Biochemist: The target is SecB, a protein export chaperone, from Dethiosulfovibrionaceae.

Its sequence: MKEIRLADFRAENLIFSINHQFKPSDKQVPLALRVNQRVRMSAKPEEPVFLNMALTVFGDAEKNNYPFTVVADVTGVFFVNAEGQDREAILKDHGLEILMPYMRAMVSQLVSLANLPTPVILPPLDADAFHSEPTAEPEADGESAEAEEPKE

The starting 71-residue minibinder: SIYEYESTADFPISIQELRDAALAKENPYELGPVYAEEFELGGRPFRLVVYAYFDEQGRLHLDPDVQRVRQ

The two are predicted to dock like this:
Amino acid sequence: MKEIRLADFRAENLIFSINHQFKPSDKQVPLALRVNQRVRMSAKPEEPVFLNMALTVFGDAEKNNYPFTVVADVTGVFFVNAEGQDREAILKDHGLEILMPYMRAMVSQLVSLANLPTPVILPPLDADAFHSEPTAEPEADGESAEAEEPKE
Amino acid sequence: SIYEYESTADFPISIQELRDAALAKENPYELGPVYAEEFELGGRPFRLVVYAYFDEQGRLHLDPDVQRVRQ
């Protein structure tokens, strides 16, 4: 019999937010990563347990002068087949491990954080508008010489 | 009767170090680990692993993963 099971999963927040007040400089901005866990449970063994996990990149971007913020914030609803202190111990041992694959599915967009292009782009709906540009115009990204040198 | 707790870990990771480690991989275009750090969350040991690769446009992709460390 399983001692813990995930009964439900939901994303509380999936946020990408540009800091329009960002002031570029010569100083390198670190990848500021935060992992947060919050738990809420009752002493009653038949009641669900709520485990929240949040991953934040560049938190408080305006105050810290980070270029953007990304937040992935998910909650798992668990039932723990145990009482008393065993409920807490089982959740601490297994909860995040069970929840982490769902978190990773939500945060796949973080894979380009070091080189994120500035805009969140809605796809163009008009596929016919693609031959207006002269070839002499330099194209910013997509050059073959790539790994951009860090300038941040 | 309601029990609540919160735990947090912060990682100010050098992007230059991540980029340098990603370039030093045998194949920079394949996803692979470039950073690892053990930490505690809620009194249990975990490991932060950052995986990285470069795409065809030369952009660095970073994929953090939190792994349970078992004794």

Where does the binder sit?

Structural biologist: Its first strand pairs backbone to backbone with the target strand running from L31 to S42. Its other strands cover neighboring hydrophobic residues and reach the target's helical K92, D93, E97 and R104. All structures and binding effects here are computed, not measured, and could be mistaken.

Biochemist: Does D63Y/P64Y improve binding, or is it a liability?

Structural biologist: It's a large predicted liability, so the start remains our reference, the best design so far. In its fourth strand, D63 forms a salt bridge with target R104, and P64 rests against target L33. Two tyrosines remove that charge and add bulk, but this mutant has no reliable pose to show their contacts.

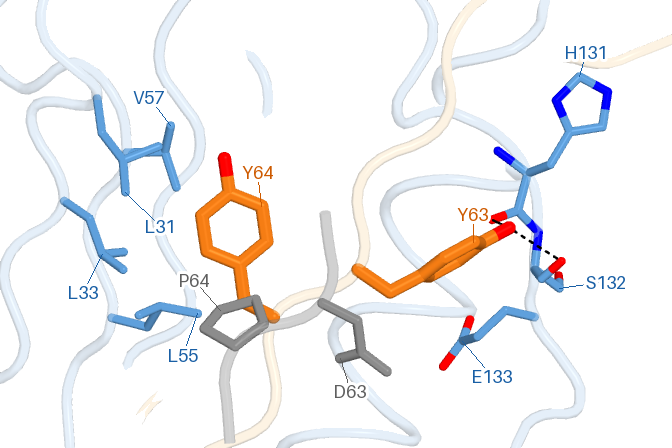
D63Y/P64Y near target L31, L33 and L55, with old side chains gray, new ones orange and target residues blue. Here and below, any dashes link polar atoms that lie close in one sampled model; the text follows the consensus of the predictions, so the two can differ.

Biochemist: Does Y5E/F54R make the association less stable?

Structural biologist: No, it's predicted to be more stable, and becomes the reference. First-strand Y5 lies against target V39 and K92. Glutamate keeps the backbone bond to V39 and forms a salt bridge with K92, perhaps outweighing repulsion from target E88. Binder position 54 makes no lasting contact either way, though neither replacement is tested alone.

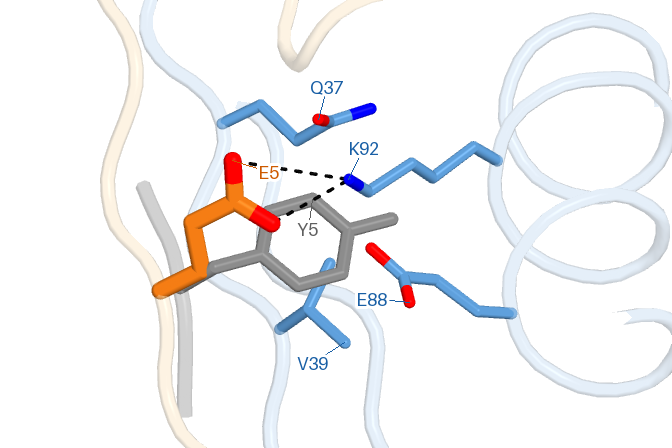
Y5E beside target V39, E88 and K92.

Biochemist: Tighter or looser after R59I/D63Y/R68M?

Structural biologist: Much looser, by prediction. These fourth-strand replacements cost two salt bridges, D63's with target R104 and R68's with target E97. In a shifted pose, tyrosine meets target V111 and V120, methionine meets E97 and P101, and position 59 stays unengaged. Binder I15 also leaves target P30 and L31.

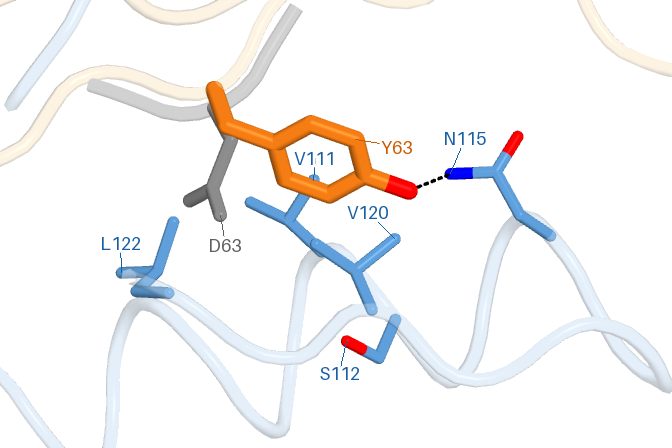
D63Y near target V111 and V120, with the old binder overlaid on the new pose.

Biochemist: Can I order I13R/I15N without worrying about losing binding?

Structural biologist: No, predicted binding drops sharply. First-strand I13 pairs with target L31's backbone, while helical I15 nestles against target P30 and L31. Polar side chains probably suit that greasy patch poorly, though the mutant cannot be placed with confidence.

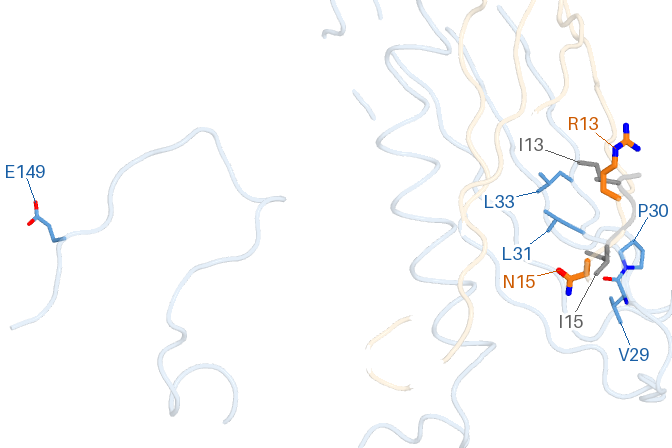
I13R/I15N near target P30, L31 and L33.

Biochemist: Does S1H/R68N render the binder less effective?

Structural biologist: No, it's modelled as about equally effective, so the reference stays. Either terminal residue only grazes the target. Asparagine gives up R68's salt bridge with target E97 but hydrogen-bonds to target D93's backbone, suggesting that bridge is dispensable.

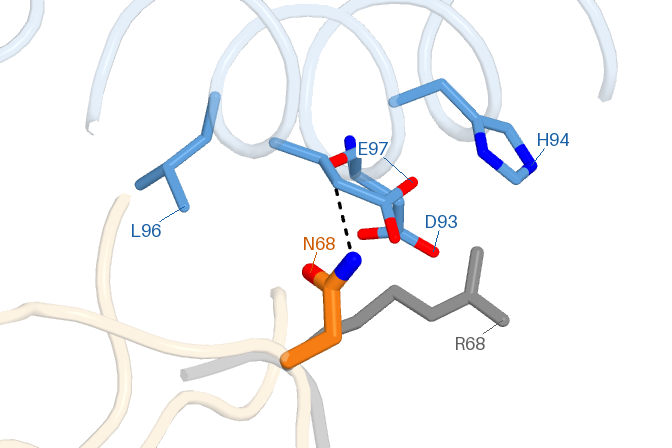
R68N beside target D93, H94 and E97.

Biochemist: Is D10E/F46K an improvement or a liability?

Structural biologist: A predicted improvement, and our new reference. Either acid at first-strand position 10 pairs with target R34. Third-strand F46 leans on target D93 and L96; lysine still touches L96, while adding a salt bridge with D93 and a hydrogen bond to target K92's backbone. Its hydrocarbon stem and charged tip plausibly suit this mixed surface, although D10E may contribute.

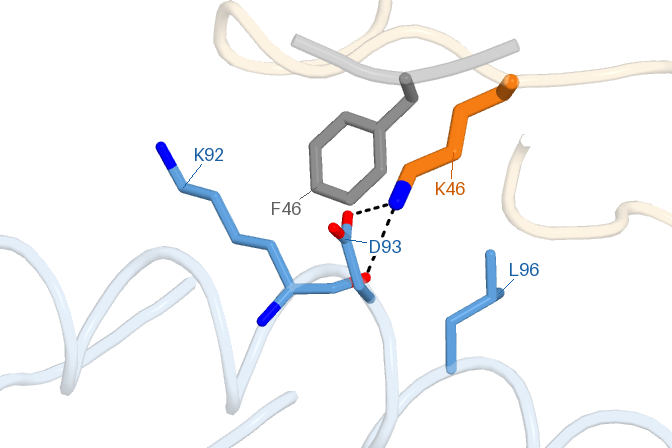
F46K beside target K92, D93 and L96.

Biochemist: Does V66E/R68K destabilize the association?

Structural biologist: Yes, computed stability falls greatly. Fourth-strand V66 sits against target V35, L96 and M100, and R68 pairs with target E97; neither replacement holds a contact. Since the earlier mutant carrying R68N holds steady, I suspect the charge introduced at that hydrophobic patch.

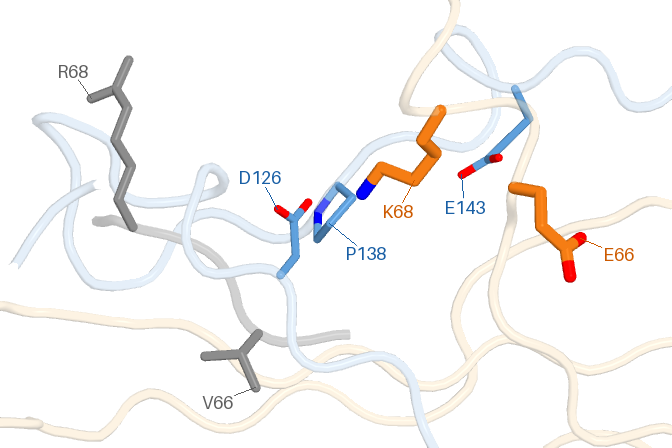
V66E/R68K with target D126, P138 and E143, the old binder overlaid on the new pose.

Biochemist: Tighter or looser with I13G/Y29S/L60T?

Structural biologist: Far looser in the model. Glycine keeps the backbone bond to target L31 but may make the first strand too flexible. Loop position 29 has no lasting contact either way, and fourth-strand position 60 loses only faint ones. Poorer packing within the binder is another possibility.

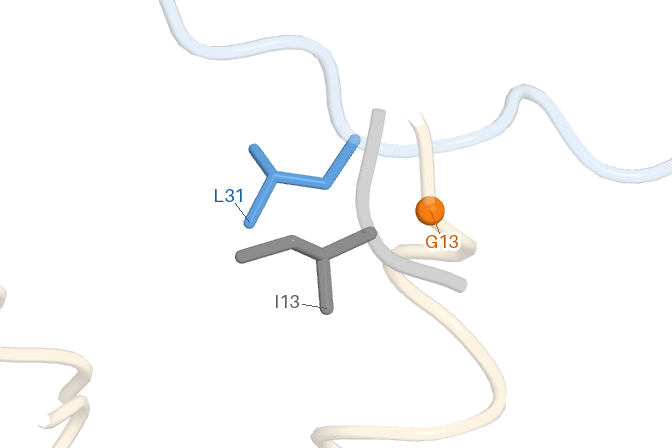
I13G opposite target L31, with the old binder overlaid on the new pose.

Biochemist: Is A9S/L31F/R47A safe to order?

Structural biologist: No, expect much weaker binding, with no dependable pose. First-strand A9 pairs with target V35's backbone, the binder's own L31 brushes target R104 from a loop, and third-strand R47 has no regular target partner. Those contacts don't explain the loss.

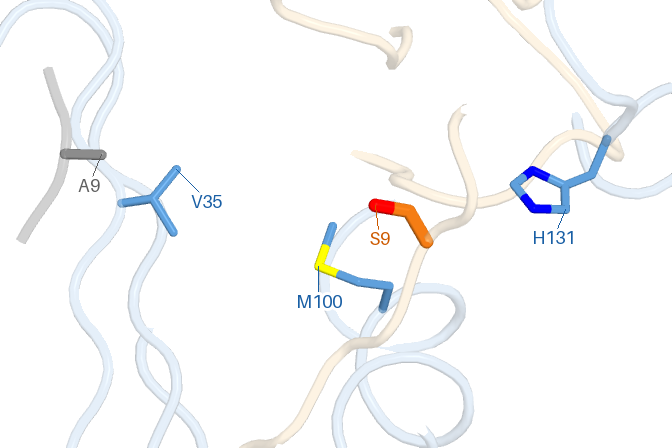
A9S near target V35 and M100, with the mutant overlaid on the earlier pose.

Biochemist: Does Q57H/R59F/V66L make the binder less effective?

Structural biologist: Yes, far less, by prediction. Leucine keeps V66's hydrophobic partners, phenylalanine finds target L116, and loop position 57 stays unengaged. However, the pose moves, and the binder's helix loses packing against target P30 and L31, which may be the real cost.

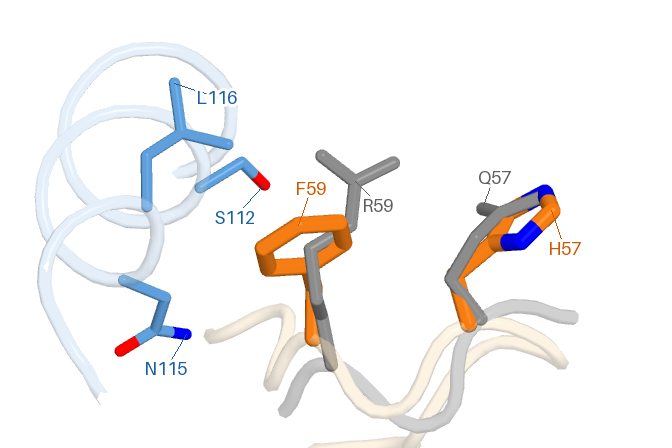
Q57H/R59F near target N115 and L116, with the old binder overlaid on the new pose.

Biochemist: Does L31V/R47N/L62Q help, or is it a liability?

Structural biologist: It's a severe predicted liability, leaving the pose uncertain. Beforehand, binder L31 and R47 contribute little contact, and fourth-strand L62 just skims target L31, V120 and L122. Glutamine may suit those nonpolar neighbors poorly, but such light contacts settle little.

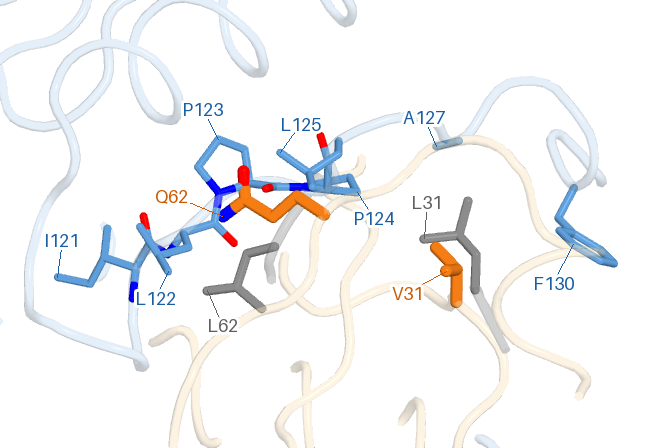
L31V/L62Q near target I121, L122 and L125, with the mutant overlaid on the earlier pose.

Biochemist: Is the association less stable with R44M/P64D/Q67M?

Structural biologist: Yes, much less in the prediction. Methionine preserves third-strand R44's packing against target A89 and K92 but cannot form its salt bridge with D93. Aspartate largely loses P64's contact with target L33, bringing charge near hydrophobic residues. Either could hurt; position 67 remains peripheral.

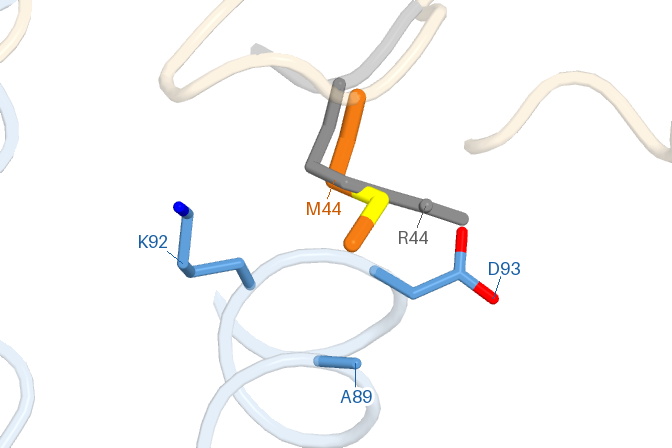
R44M beside target A89, K92 and D93.

Biochemist: Tighter or looser after E56N/R59Q/H61L?

Structural biologist: Looser, as modelled. Binder R59 and H61 lightly touch target P119 and L122; afterward, glutamine rests on target T118 and leucine grazes I121. Loop position 56 stays unengaged. The pose moves, but the contacts offer no clear cause.

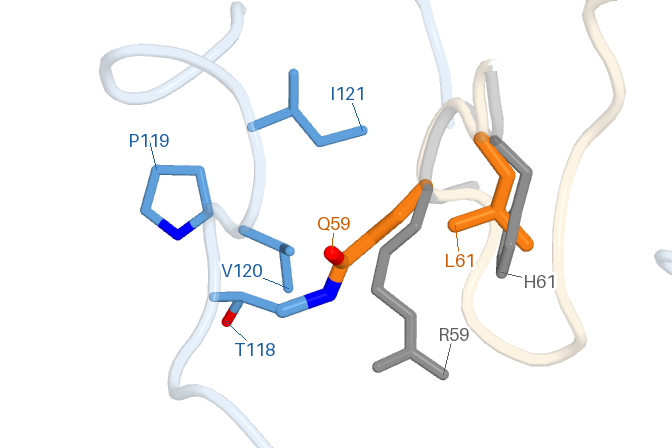
R59Q/H61L near target T118, P119 and I121, with the old binder overlaid on the new pose.

Biochemist: Can I order A36Y/R47H without risking binding?

Structural biologist: No, binding is expected to drop. These second- and third-strand positions hold no target contact before or after, so any effect is presumably indirect.

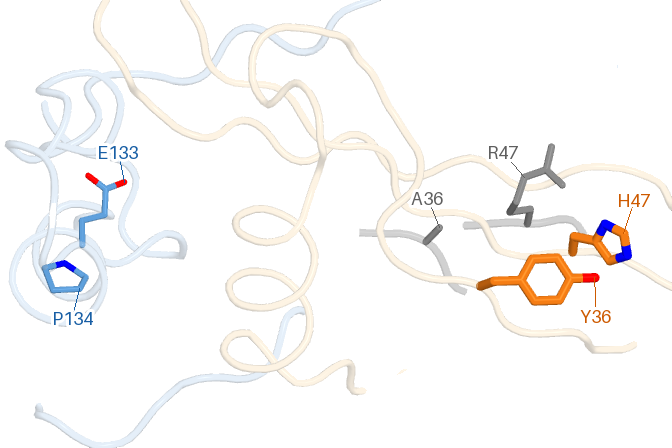
A36Y/R47H with target E133 and P134.

Biochemist: Does P12K/R54L/E56R render the binder less effective?

Structural biologist: No, it's predicted to be more effective, and becomes the reference. Lysine retains first-strand P12's contact with target P30, while positions 54 and 56 remain unengaged. The pose adjusts so binder I13, V50 and L62 gather against target L31. That hydrophobic packing may explain the gain, though no single replacement can be credited.

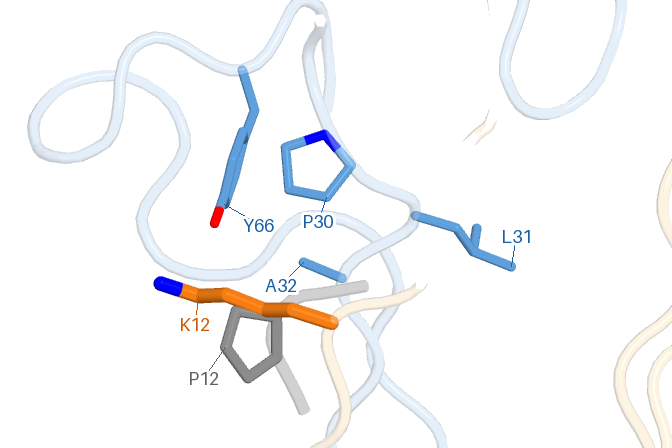
P12K beside target P30, L31 and A32.

Biochemist: Does E5G/A9G/L62Q improve binding, or is it a liability?

Structural biologist: It's a large predicted liability. Both glycines keep their backbone bonds, but the salt bridge with target K92 disappears, and the strand probably becomes floppier. Glutamine gives up L62's packing against target L31 and L122, merely brushing P123 and P124.

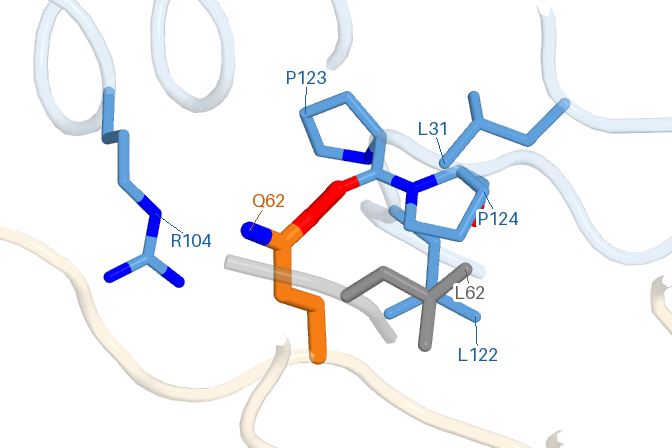
L62Q near target L31, L122, P123 and P124.

Biochemist: Which design is best overall?

Structural biologist: The one combining Y5E/D10E/P12K/F46K/F54L/E56R. It's predicted to bind far better than the start, with a confidently modelled interface.

Its sequence: SIYEEESTAEFKISIQELRDAALAKENPYELGPVYAEEFELGGRPKRLVVYAYLDRQGRLHLDPDVQRVRQ

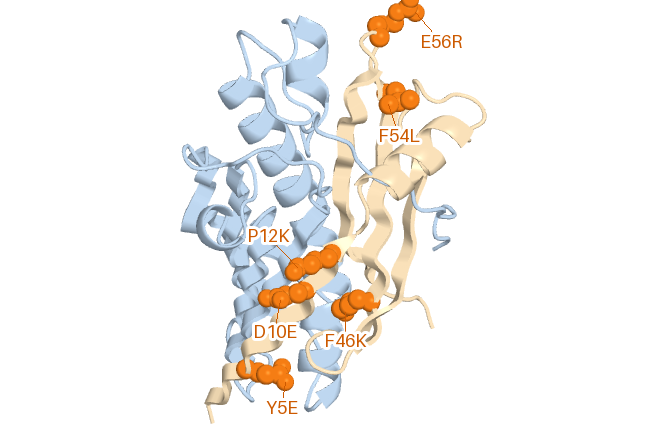
The final complex, with the target pale blue, the binder pale orange and side chains differing from the start as orange spheres.

Biochemist: So what does this target want from a binder?

Structural biologist: The predictions favor an edge strand whose positions 3, 5, 7, 9, 11 and 13 pair with the target's backbone, backed by hydrophobic side chains. Binder I13, I15, L18, V50 and L62 surround target L31; binder F11, L48 and P64 cover target L33; and binder V66 meets target V35, L96 and M100.

Around that core, they favor complementary charges: binder E5 for target K92, binder R44 and K46 for target D93, and binder D63 and D65 for target R104. Binder positions 1 and 68 appear more forgiving.

They disfavor glycine in the pairing strand, polar or charged replacements at binder positions 13, 15, 62, 64 and 66, and tyrosine at 63. Those warnings come from combined replacements, so each is an inference.